# Shaping a helical minibinder against a DUF4251 protein

Our target was a DUF4251 domain-containing protein from Bacteroidota. Its site was a stretch of strands rich in hydrophobic side chains, bordered by loops carrying many polar and charged ones.

Target sequence: MKSKIFYALSICNLLAFSFYLFSFSKKENTKVVDFQDKIIKVRGIVVVDSLGVERVIIGSHLPEPNLSSYGSRLNSRDKVGVSGVMLYDAEGQERGGYVTDDGLGNAFLSLDSKTNMQLLLLSEPQGAAAIMLNDHDRKNTITLSTSDGNASVKLKKNDKNIKLYENEK

Starting binder, 67 residues: MSDEEIMEILIKIIKELRKIAMELKAEIVKKVGSGDSDEDDIEEDLQILSEVQTLIVNNILEYNALQ

The binder met this site with two helices, and a script chose replacements, each time building on the best design so far. Every structure and outcome here was predicted by computer, without experimental confirmation.

## E23A+L46Q

Binder E23 only grazed target V80, while binder L46 rested against target R138. When binding was assessed, the variant was predicted to bind more strongly than the start, and both replacements were carried forward.

A23 still only grazed its neighbour. Q46 kept target R138, reached M132 and hydrogen-bonded to N134, although binder R18 and I60 lost some packing. The longer reach at 46 may have helped, but neither replacement was tried alone.

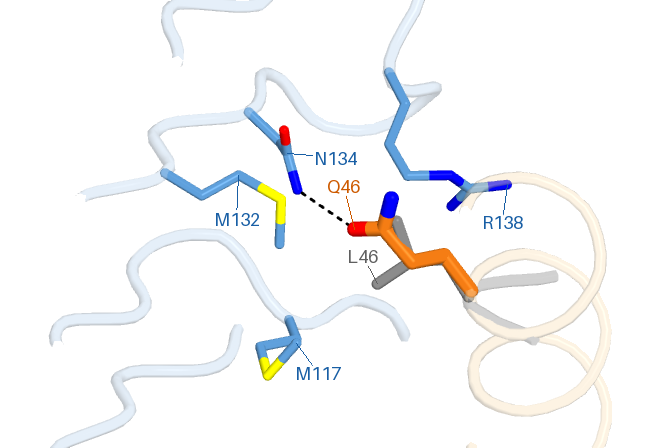
L46Q, with the old side chain gray, the new one orange, and target M117, M132, N134 and R138 blue. Here and below, any dashes link polar atoms that lie close in one sampled model; the discussion ignores those that don't recur across predictions.

## E43Y+Q47E

Both binder residues held target R138, E43 by a salt bridge and Q47 by a hydrogen bond. The variant's predicted binding fell far below the best design so far. It could not be placed reliably; perhaps a glutamate one turn along could not replace the original bridge.

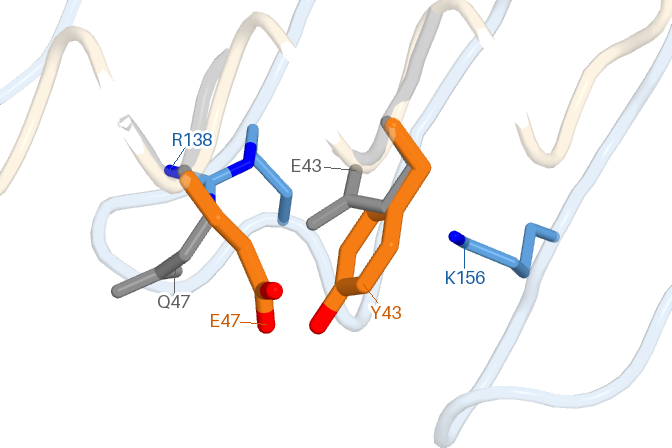
E43Y+Q47E overlaid on the earlier pose, near target R138 and K156.

## V29Y+Q53L

Binder V29 nestled among target N106, F108, L120 and L122, while binder Q53 hydrogen-bonded to target Q93, D112 and N116. The computed consequence was greatly weakened binding, with no dependable pose. Tyrosine may have overfilled the hollow, and leucine's side chain cannot form hydrogen bonds.

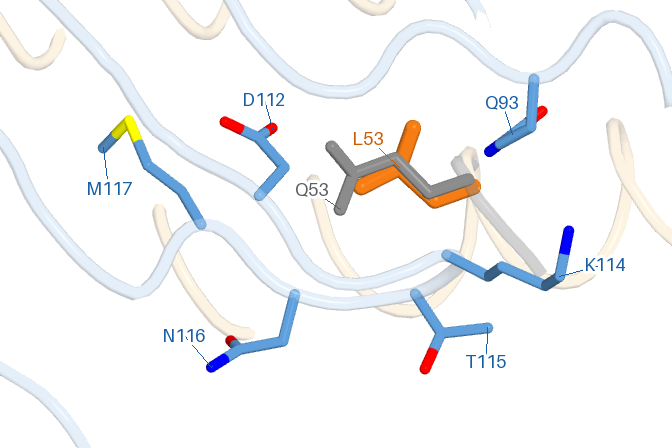
Q53L overlaid on the earlier pose, near target Q93, D112 and N116.

## V32Y+V57A

Binder V32 touched target L122 and M132, and binder V57 touched target Q93 and K114. The variant was predicted to bind less strongly than the best design so far.

Y32 added target A130 and T143, but A57 nearly lost contact, and binder S34 lost its backbone hydrogen bond to target E124. Those losses may have outweighed the extra packing.

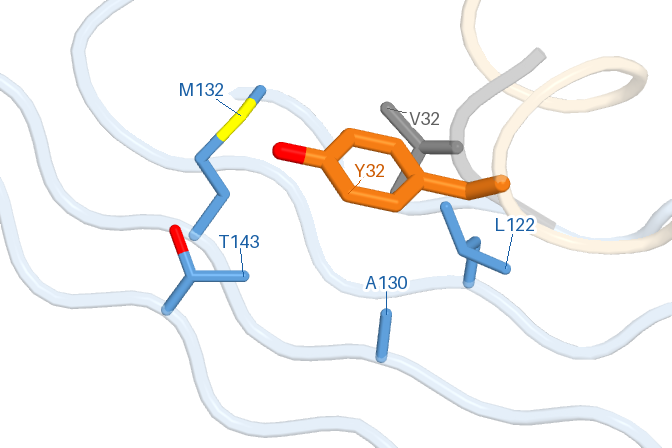
V32Y beside target L122, A130, M132 and T143.

## A26S+T54Y

Binder A26 lightly brushed target V80 and D101, as binder T54 did target T115. In the prediction, this variant underperformed the best design so far by a wide margin.

S26 hydrogen-bonded to target D101 and Y54 leaned on target T115, while binder S34 again lost its bond. Burying a hydroxyl at 26 may have been costly, though the contacts do not explain so large a drop.

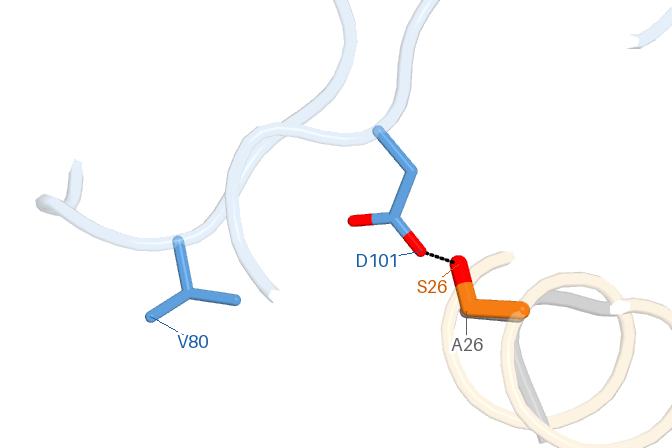
A26S beside target V80 and D101.

## I28V+S34T

Binder I28 lay against target M117, and binder S34 bonded through its backbone to target E124. The predicted result was much weaker binding, and placement became uncertain. Valine may have fallen short of its partner, or threonine's branch may have strained the backbone.

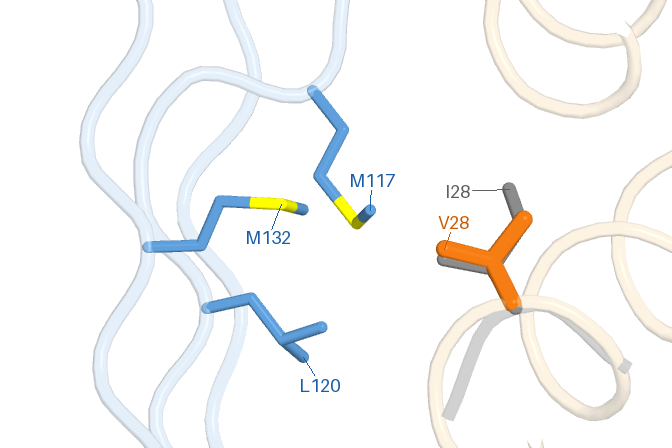
I28V overlaid on the earlier pose, near target M117, L120 and M132.

## V32K+I60R

Binder V32 sat on target L122 and M132, while binder I60 skimmed target E91, G92 and Q93. The variant was expected to bind far less strongly than the best design so far. No reliable arrangement emerged, but a charge on that hydrophobic patch was a plausible cause.

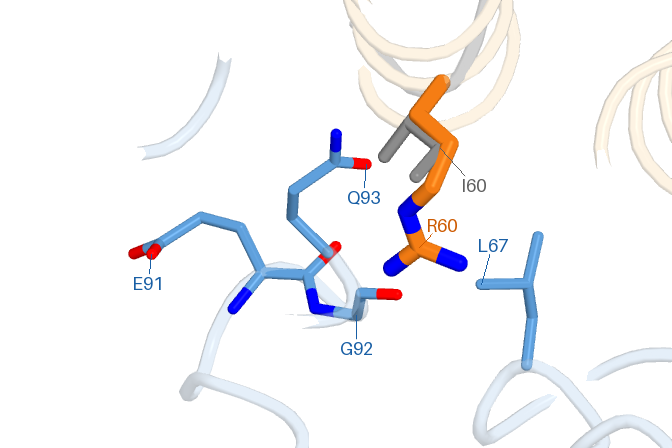
I60R overlaid on the earlier pose, near target E91, G92 and Q93.

## I14V+E43K

Binder I14 scarcely reached target L67, while binder E43 paired with target R138. Modelled binding trailed the best design so far badly, without a trustworthy pose. Lysine probably turned attraction to the arginine into repulsion.

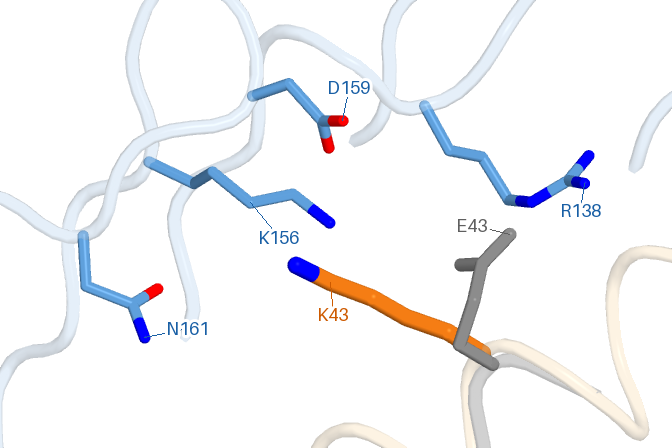
E43K overlaid on the earlier pose, near target R138 and K156.

## K30F+Q67K

Binder K30 leaned on target L104, and binder Q67, in a loop, had no steady partner. The computed consequence was sharply weakened binding. The pose was unresolved, and the old contacts offered little explanation.

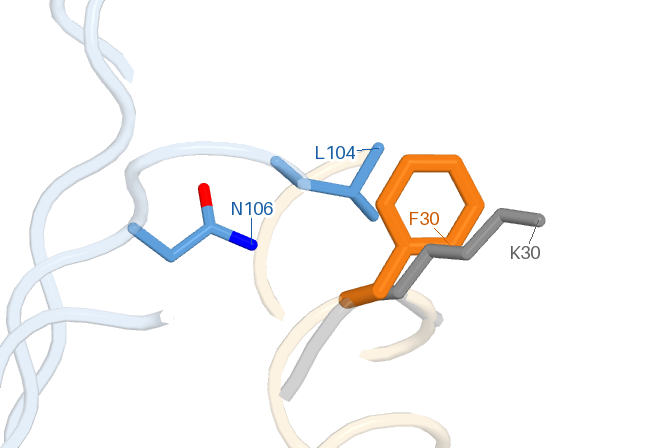
K30F overlaid on the earlier pose, near target L104 and N106.

## R18H+A26I

Binder R18 touched target E64 and P65 and bonded to the G92 backbone; binder A26 hardly met target V80 and D101. The variant was predicted to bind more strongly than the best design so far, and both replacements were kept.

H18 lay against target P65 and E94, bonding to the latter's backbone. I26 packed against target V80, V82 and F108. Filling that hydrophobic space probably helped, which would fit the poor showing of the serine variant, though histidine may share the credit.

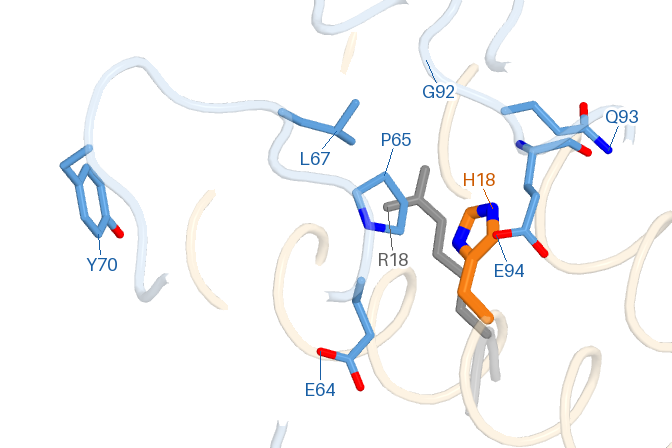
R18H beside target E64, P65, G92 and E94.

## K30I+S50A

Binder K30 contacted target L104, and binder S50 hydrogen-bonded to the backbone of target T115. Predicted binding greatly underperformed the best design so far, with no settled placement. Losing the hydroxyl may have mattered, as may losing the lysine, since both variants lacking it fared poorly.

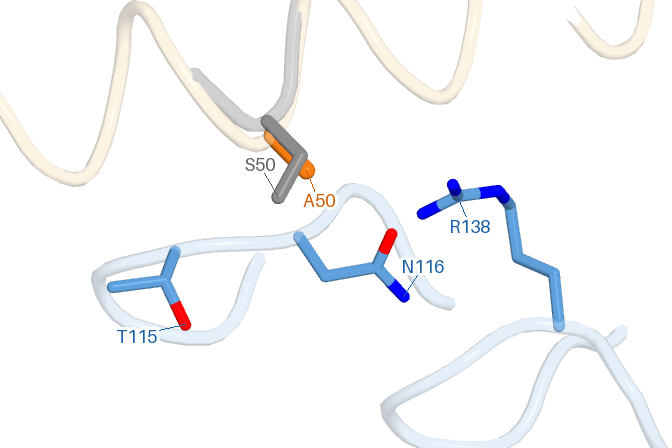
S50A overlaid on the earlier pose, near target T115, N116 and R138.

## A23Q+Y63F

Binder A23 now rested on target V80, and binder Y63 on target L67. The predicted consequence was roughly preserved binding, so neither replacement was adopted.

Q23 bonded to target V80's backbone while binder I26 lost its packing there, possibly an even trade. F63 still met target L67, suggesting that the ring sufficed.

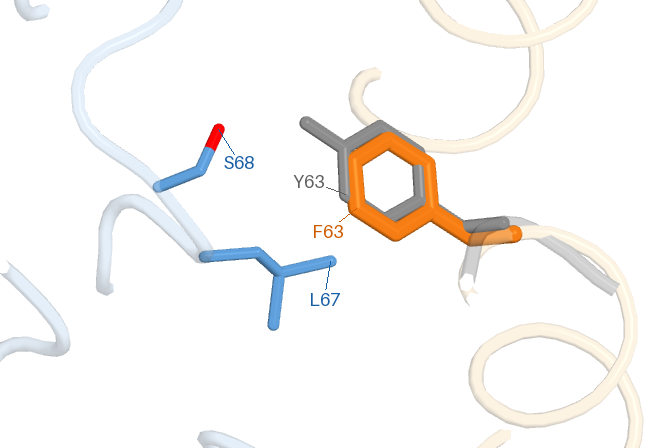
Y63F beside target L67 and S68.

## K15H+Q46M

Binder K15 touched target E64 and N66; binder Q46 bonded to target N134 and touched R138. The variant was predicted to bind about as strongly as the best design so far, which stayed unchanged.

H15 retained target E64, and M46 lay against target M117 and R138. The hydrogen bond at 46 thus seemed replaceable by packing from another long, flexible side chain.

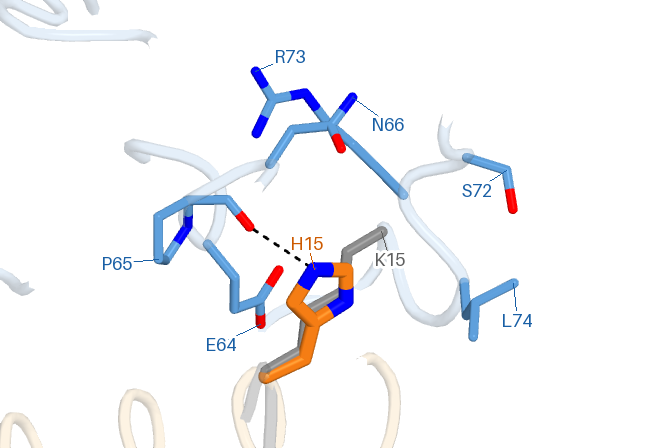
K15H beside target E64, P65 and N66.

## K25E+Q53R

Binder K25 and Q53 converged on target D112, through a salt bridge and a hydrogen bond respectively. Computed binding lagged far behind the best design so far, and no pose was convincing. Glutamate probably repelled the aspartate, while arginine may have crowded the adjoining loop.

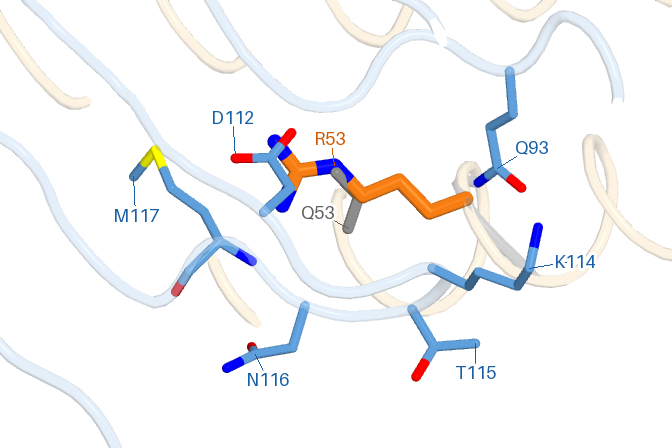
Q53R overlaid on the earlier pose, near target D112, T115 and N116.

## K15V+L49W

Binder K15 lay along target E64 and N66, and binder L49 against target M117. The modelled result was severely weakened binding, with uncertain placement. Tryptophan may have been too bulky, or valine too short and poorly suited to a helix.

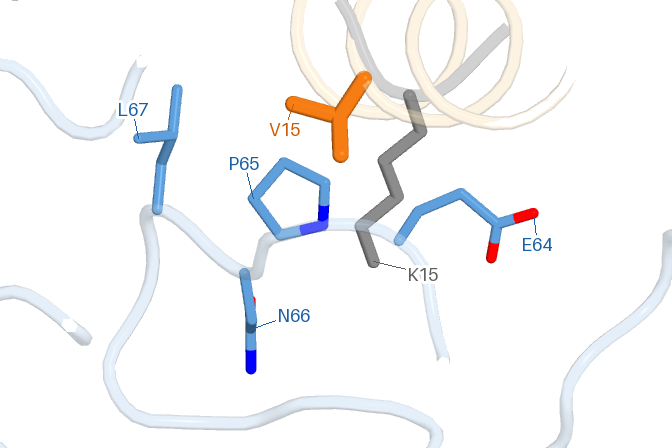
K15V overlaid on the earlier pose, near target E64 and N66.

## K19L+K25M

Binder K19 touched target E64, while binder K25 engaged target S110, D112 and M117. The variant was predicted to bind much less strongly than the best design so far, and its position was unclear. Methionine offers similar length without charge, so the lost polar bonds were a likely cause.

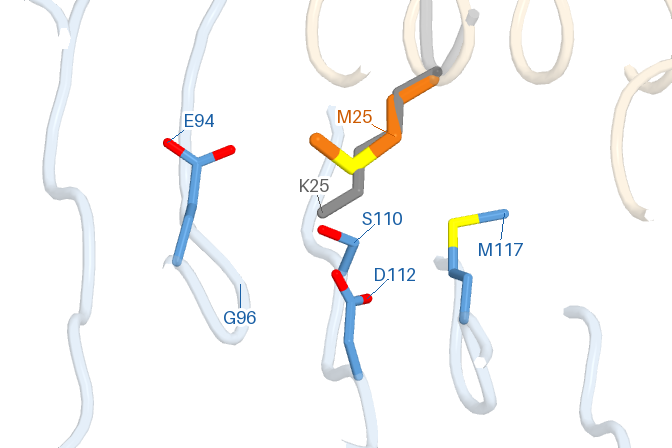
K25M overlaid on the earlier pose, near target S110, D112 and M117.

## M22Y+I56S

Binder M22 fitted among target R77, V82 and M86, and binder I56 met target Q93. The variant's expected binding fell far short of the best design so far.

The binder adopted a different pose, with Y22 on target Q126 and S56 just brushing target E124. Perhaps the rigid ring could not fit where methionine had.

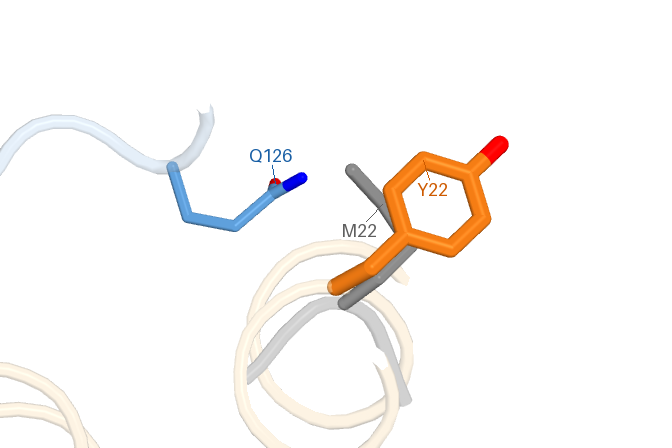
M22Y near target Q126, with the old binder overlaid on the new pose.

## E23A+L46Q+R18H+A26I

The best design overall carried these four replacements. It had a confidently modelled interface and was predicted to bind far better than the start.

Final sequence: MSDEEIMEILIKIIKELHKIAMALKIEIVKKVGSGDSDEDDIEEDQQILSEVQTLIVNNILEYNALQ

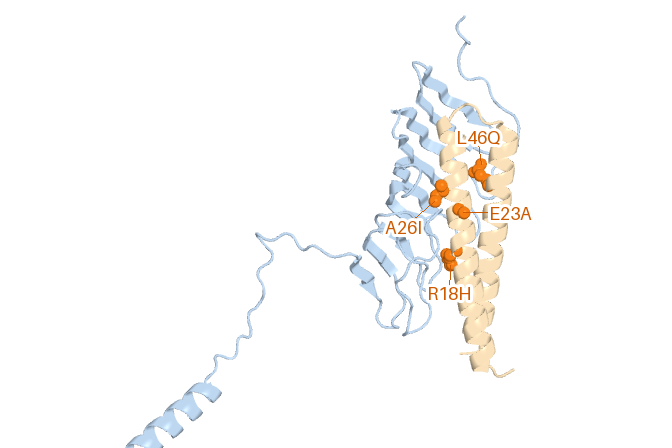
The whole complex, with the target pale blue, the binder pale orange and the changed side chains as orange spheres.

So what did this target want? Because replacements came in pairs, the lessons for single positions were inferences. On the binder's first helix, the predictions favored aliphatic side chains over the hydrophobic strands and nearby loop: M22, I26, I28, V29 and V32. They also favored keeping K30 and S34, with histidine at 18.

Around that core, they favored matched polar partners: binder K25 and Q53 for target D112, binder E43 and Q47 for target R138, and binder S50 for the backbone of target T115. Binder position 46 accepted glutamine or methionine, 23 alanine or glutamine, and 63 tyrosine or phenylalanine.

The predictions argued against aromatic bulk at binder positions 22, 29, 32 and 49, serine at 26, lysine at 32, and any removal or reversal of the charges at 25 and 43.